Interviewer: The target is [ribosomal protein bS18]-alanine N-acetyltransferase from Spirochaetota, possibly one domain of it: MTGSTHLIRRAEARDMDAIHEIEEECFTAPWSRKNIEHELSVSYSWFLVAERSGEIAGYIIAWDVKGEIQLNHIAVRPRARRSGIGRMLVKALVDGLSAQGASRVLLEVRSRNEEALGFYRALGFVENGRRKNYYHDDDALLMEKVL

The starting design is a 66-residue minibinder: MIELTKEDIRDIIVRKGKMRVLASEKNVDDEEILKEAFDSTFEELFGDSEYGEEYLTFEEFLKEVR

This is the structural model for those sequences.
């Protein structure tokens, strides 16, 4: 049982190497290291990591814009997927923001990304719009979860 | 909820715009994409009640993202 429990906590500067590694593993157009590090310096960011035994397995970045939460980024190490880490990250975000009176969580996702769409739908997100040609070769679906 | 300063709002608009550029995988010189990112970012974050002029002009946005 010792290997199945993750701690969800705020990201810290010491996490940046691991986070950047995960970012490059997960995205064809990764955020820059500088842009990710900026999240540590701004007050509007909820930047959480999932950690087990000092190793980062995933992270989530969202912005609190007057109680409308912009879920900008979520990533889980490929080897750690299917262990519920993404769900734990979203739950921790939602619980913390709900306690502060947030209204809803919003995000954009590629319309062809069936895995991400399935993930968000399972967590109670619903589609509420679409932006044509938001991505180079795809539309974005706009999704929300009311809190 | 946190209280956003004017500087926070400018930072959010610029950074969201940069995310839109990154998502499109297009050159930062594509003014049509940048204009769409600027307009849509302000609309989505703050609604139709105000334009971004109070916080950031499109010309200022271009200087920040280029």

Where does it sit?

Designer: All structures here, and all verdicts on binding, are computed rather than measured. Binder helix 1 lies across the target's aromatic Y44, W63, W31 and Y134, with charged side chains reaching target E39 and E108. Helix 2 meets target V65, Q70 and R131, while the opening loop runs beside target S43 and K66.

Interviewer: The start is our incumbent, the best design so far. What do I2→K, D11→F, L22→V and L45→T do to it?

Designer: The mutant is far inferior by the score. Binder D11 hydrogen-bonds to target H38 and Y44, which phenylalanine cannot do, and threonine offers less surface than binder L45 against target Q70. No reliable binding arrangement emerges, so these are only possible causes.

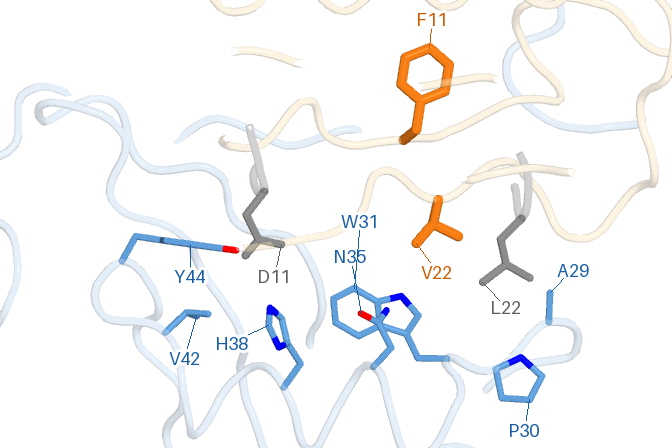
Binder D11→F and L22→V overlaid on the incumbent's pose near target A29, H38 and Y44, with old side chains gray, new ones orange and target residues blue. Dashes in these pictures mark polar contacts in a single prediction; the discussion ignores those that don't recur across predictions.

Interviewer: What about D11→I, I12→V and F46→Y?

Designer: They are expected to reduce affinity greatly, and the mutant's placement is uncertain. Binder I12 nestles among target Y44, W63 and V65, a patch valine may underfill. Binder position 11 again loses its polar group, while F46, resting on target V65, gains a hydroxyl.

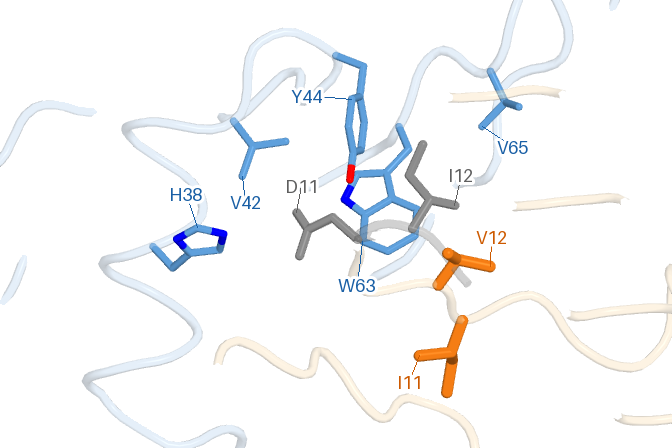
Binder I12→V and D11→I beside target H38, Y44, W63 and V65.

Interviewer: And D11→V, A23→V and E44→V?

Designer: Far inferior by the score, with no dependable pose. Binder A23 fits against target Y134 and Y135 and makes a backbone hydrogen bond to target H136. A branched side chain might crowd that approach, though no mutation is isolated.

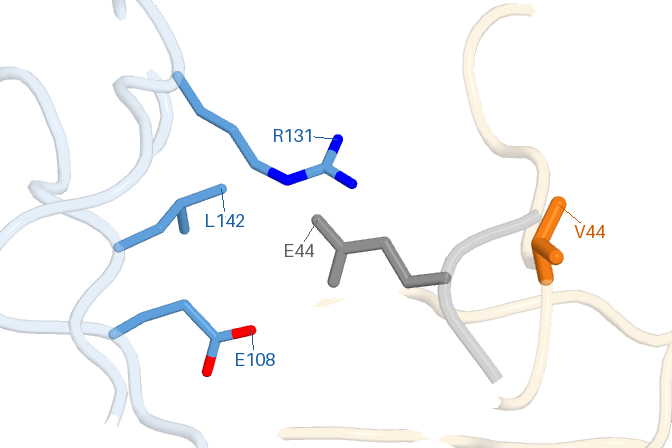
Binder E44→V overlaid on the incumbent's pose near target E108, R131 and L142.

Interviewer: How do K16→T, R20→P and A23→V fare?

Designer: They are expected to reduce affinity. Binder K16 forms a salt bridge with target E108 and hydrogen-bonds to target Q70 and N72; threonine is short and uncharged. Proline, replacing binder R20 against target Y134, may distort helix 1. The new contacts cannot be assigned.

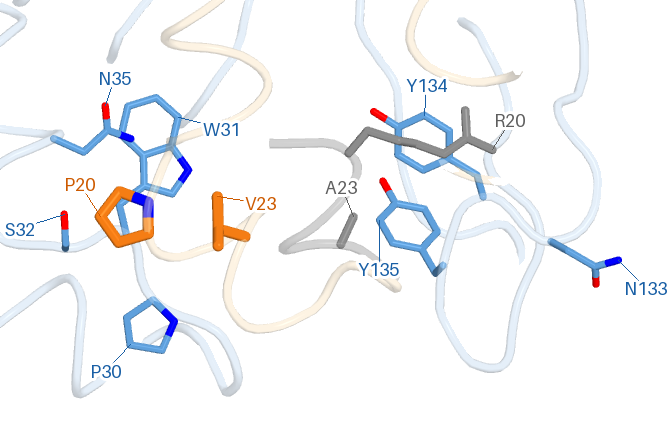
Binder R20→P and A23→V overlaid on the incumbent's pose near target W31, Y134 and Y135.

Interviewer: What happens with L4→W, R20→W and S40→P?

Designer: By the score, this mutant is far inferior, and its docking is unresolved. Tryptophans may be too bulky where binder L4 meets target V65 and binder R20 meets target Y134. Proline could also disrupt helix 2.

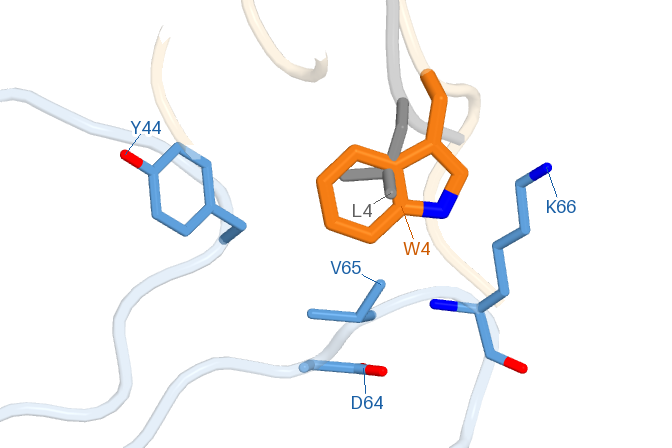
Binder L4→W beside target Y44, D64, V65 and K66.

Interviewer: And S40→D with E44→V?

Designer: The pair is expected to enhance affinity and becomes the incumbent. Binder S40 only grazes target R131, whereas aspartate forms a salt bridge with it. Binder E44 also pairs with that arginine, but lies near the target's negative E108; valine instead rests against E108. Plausibly, moving the acid along helix 2 preserves attraction while removing repulsion. Binder R20 also loses its like-charge encounter with target R131.

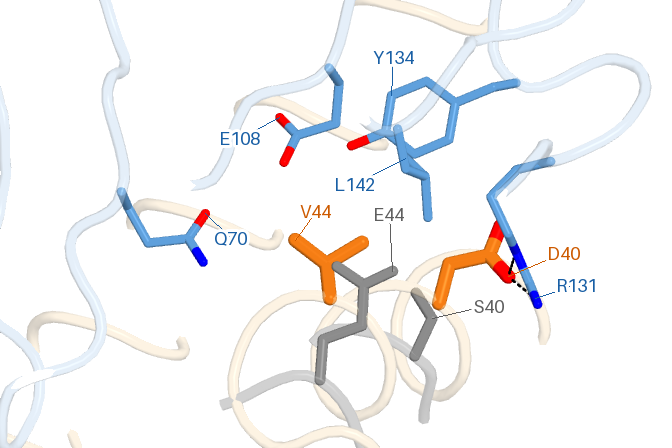
Binder E44→V and S40→D beside target Q70, E108 and R131.

Interviewer: From there, what about R15→S, K16→R, L45→F and Y51→L?

Designer: The result is far inferior by the score. Binder R15 pairs with target E39 and hydrogen-bonds to target N35 and Y44; serine keeps only the contact with target W63. Binder R16 retains the bridge to target E108 but loses the hydrogen bonds to target Q70 and N72. Binder F45 adds contacts with target V65 and E68, apparently without compensating.

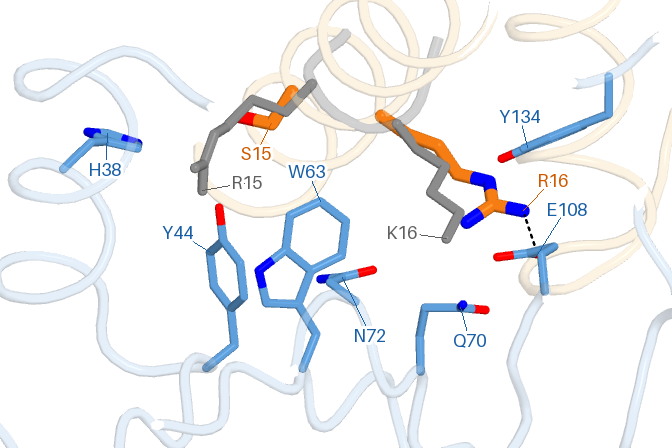
Binder K16→R and R15→S beside target Y44, W63, Q70, N72 and E108.

Interviewer: What comes of I12→W, A23→Y and E43→K?

Designer: They are expected to reduce affinity sharply, leaving no trustworthy pose. Large rings may overfill the spaces around binder I12 and A23, and lysine puts positive charge where binder E43 touches target R131.

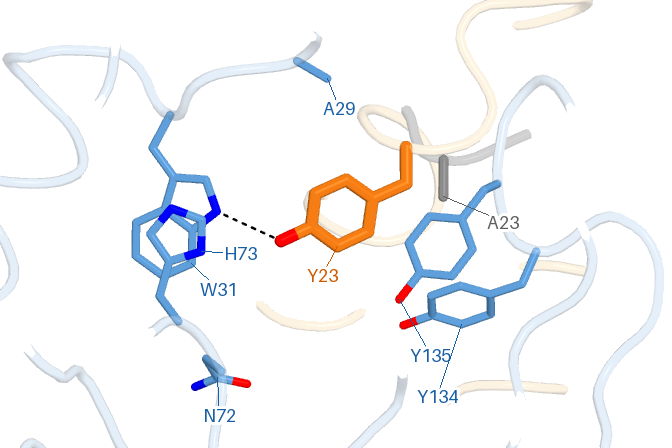
Binder A23→Y beside target W31, Y134 and Y135.

Interviewer: And D8→Y, D11→E, R20→V and D40→S?

Designer: Far inferior by the score. The complex is too uncertain to inspect, but serine cannot keep binder D40's salt bridge to target R131. Nor can valine reproduce binder R20's hydrogen bond to the backbone of target Y134.

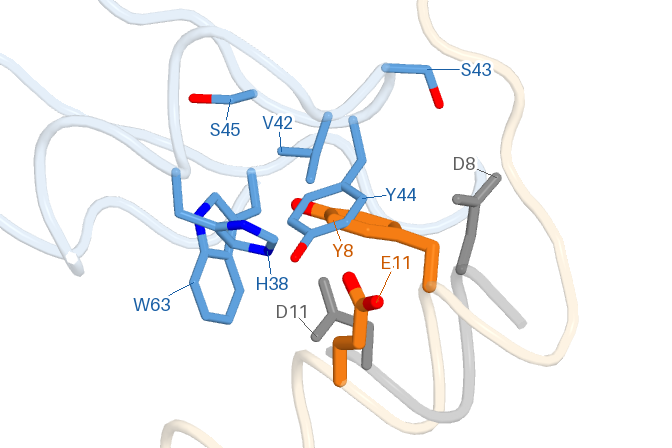
Binder D8→Y and D11→E overlaid on the incumbent's pose near target H38, S43 and Y44.

Interviewer: How about I12→E, R15→Y and E25→Q?

Designer: These are expected to reduce affinity substantially, with no clear placement. Glutamate at binder position 12 would bring charge into a hydrophobic patch, while tyrosine at 15 removes the charge facing target E39. Either could be costly.

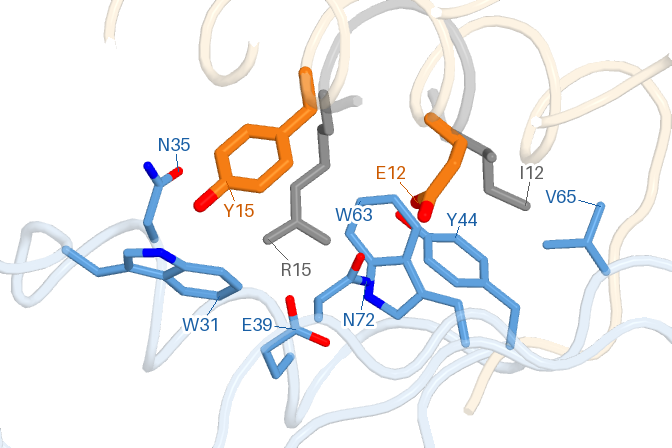
Binder R15→Y and I12→E overlaid on the incumbent's pose near target E39, Y44, W63 and V65.

Interviewer: What do I2→R and R15→V give?

Designer: A mutant that is inferior by the score. Binder position 2 turns a simple contact with target D64 into a salt bridge. Binder V15, however, touches only target W63, and losing the arginine's polar network probably outweighs that gain.

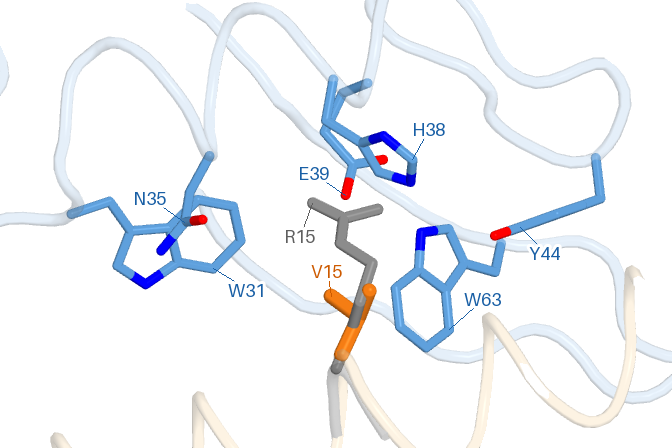
Binder R15→V beside target N35, E39, Y44 and W63.

Interviewer: And R15→W, S24→H and Y55→D?

Designer: They are expected to reduce affinity greatly, and no pose is convincing. Binder S24 and Y55 only skim the target, so suspicion falls on position 15, where tryptophan supplies bulk but no charge for target E39.

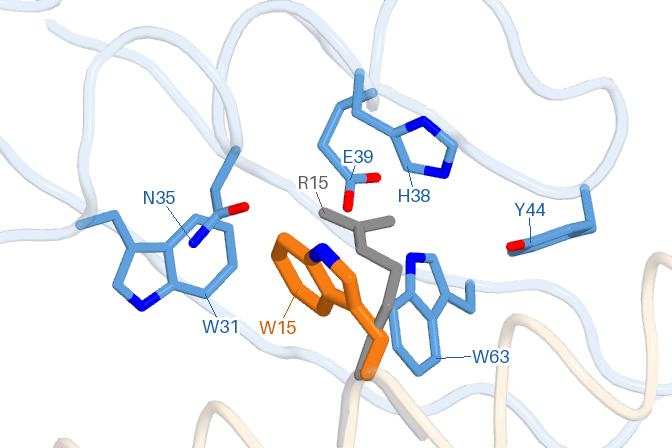
Binder R15→W beside target H38, E39, Y44 and W63.

Interviewer: What about I2→R, E25→Q, K26→G and F42→L?

Designer: This mutant is superior by the score, and all four mutations carry forward. Binder position 2 leaves target D64 to hydrogen-bond with the backbone of target S43. Binder Q25 stays against target H136 without the glutamate's hydrogen bond. Binder positions 26 and 42 make no lasting target contact before or after, so the contacts don't settle which mutation helps.

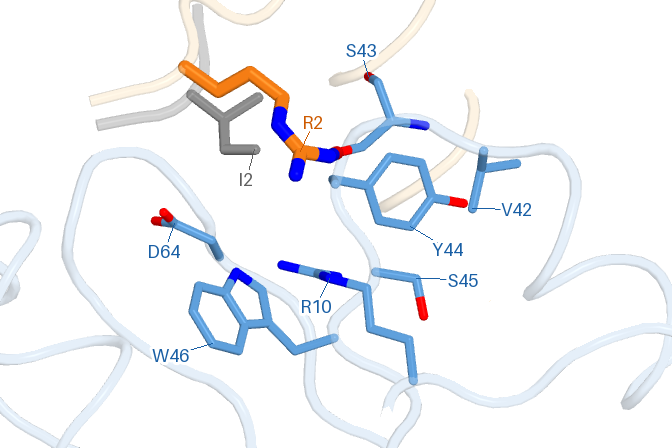
Binder I2→R beside target S43, Y44 and D64.

Interviewer: How do L4→Q, R10→K and R15→V compare with that incumbent?

Designer: They are far inferior by the score. Binder Q4 trades leucine's packing against target Y44 and V65 for hydrogen bonds to the backbone of target D64 and K66. Binder V15 gives up the links to target N35, H38, E39 and Y44. Neither side chain at binder position 10 steadily engages the target.

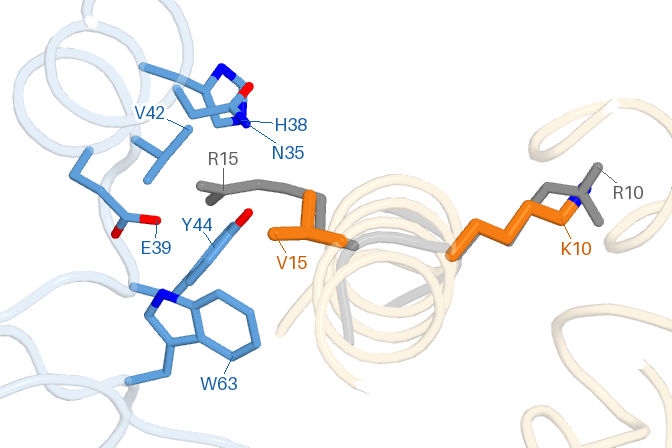
Binder R15→V and R10→K with target N35, E39, Y44 and W63.

Interviewer: And just L4→Q with R15→V?

Designer: Inferior by the score, though less severely. Both positions make the same exchanges as before. The comparison suggests that R10→K adds a cost in this background, which its own contacts don't explain.

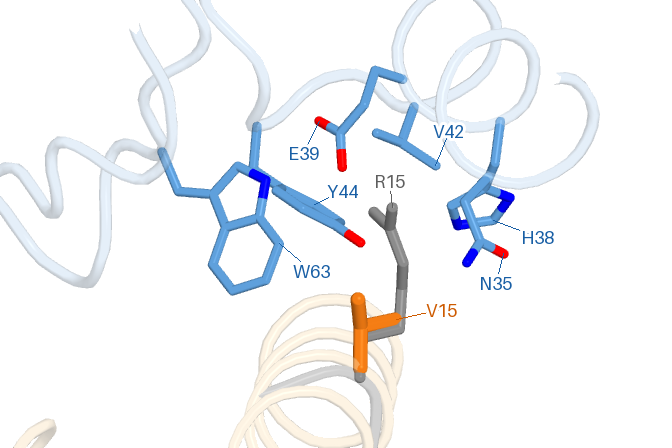
Binder R15→V beside target H38, E39, Y44 and W63.

Interviewer: What follows from L4→H, R15→Q, V44→A and Y51→M?

Designer: They are expected to reduce affinity markedly. Binder Q15 still lies against target H38 and W63 but lacks the salt bridge, suggesting packing alone is insufficient there. Binder A44 no longer reaches target E108, and binder K16 loses its bridge to that residue too.

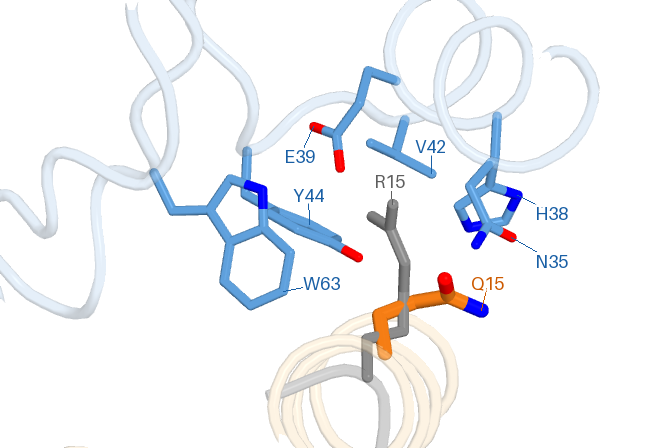
Binder R15→Q beside target H38, E39, Y44 and W63.

Interviewer: And L4→Q, D8→E and L22→E?

Designer: Together they are expected to enhance affinity, giving a new incumbent. Binder Q4 again bonds to the backbone of target D64 and K66, now with binder R15 still paired to target E39, although its contacts with target N35 and H38 lapse. Binder E8 keeps a hydrogen bond to target S43, and position 22 has no persistent partner either way. Credit cannot be divided, but this points to R15→V as the likely liability in the earlier L4→Q mutants.

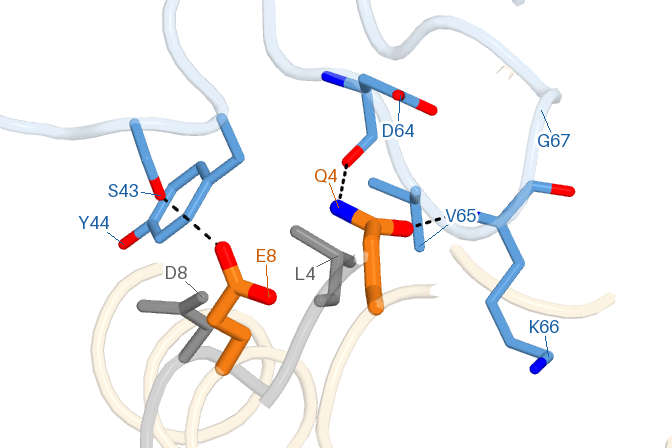
Binder L4→Q and D8→E beside target S43, Y44, D64 and K66.

Interviewer: What about R2→Q, K16→R and E43→D?

Designer: By the score, that is far inferior. Binder Q2 loses the hydrogen bond to target S43. Binder R16 keeps the bridge to target E108 but sheds target W63, Q70 and N72, so lysine's shape may matter as well as its charge. A new salt bridge from binder D43 to target R131 does not rescue the mutant.

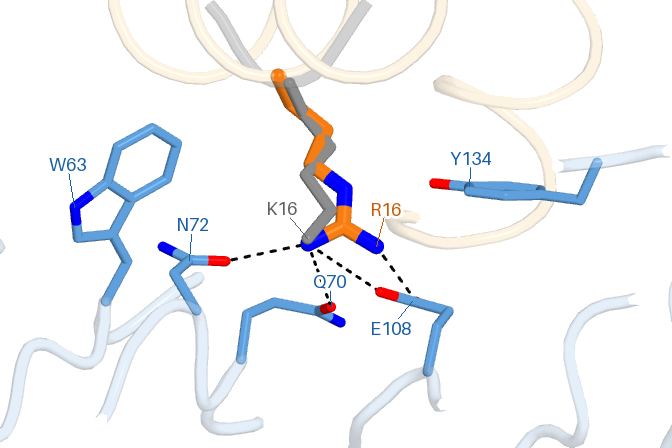
Binder K16→R beside target W63, Q70, N72 and E108.

Interviewer: Which design is best overall?

Designer: The one carrying I2→R, L4→Q, D8→E, L22→E, E25→Q, K26→G, S40→D, F42→L and E44→V, which is far superior to the start by the score and has a confidently predicted interface: MREQTKEEIRDIIVRKGKMRVEASQGNVDDEEILKEAFDDTLEVLFGDSEYGEEYLTFEEFLKEVR

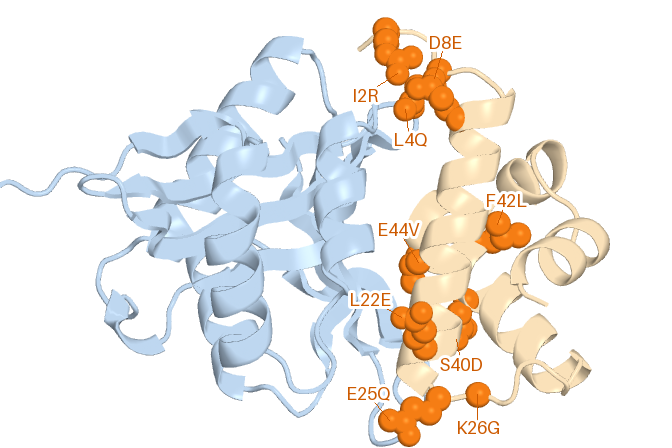
The whole final complex, with the target pale blue, the binder pale orange and side chains that differ from the start as orange spheres.

Interviewer: So what does this target want from a binder?

Designer: The predictions favor a helix 1 with arginine at 15 for target E39 and Y44, and lysine at 16 for target E108 and N72. Around them, they favor keeping binder I12 and M19 on the hydrophobic surface around target W63, aspartate at 11 for target Y44, and arginine at 20 and a small alanine at 23 against target Y134.

On helix 2, they favor an acid at 40 facing target R131, together with valine at 44 beside target E108. Near the binder's start, they favor hydrogen-bonding side chains at 2, 4 and 8, reaching target S43 and the backbone of target D64 and K66.

They disfavor replacing binder D11, R15 or K16, resizing or charging I12, enlarging A23, and putting proline inside the helices. Because the mutations come in groups, these preferences remain inferences, with the most repeated support for keeping R15.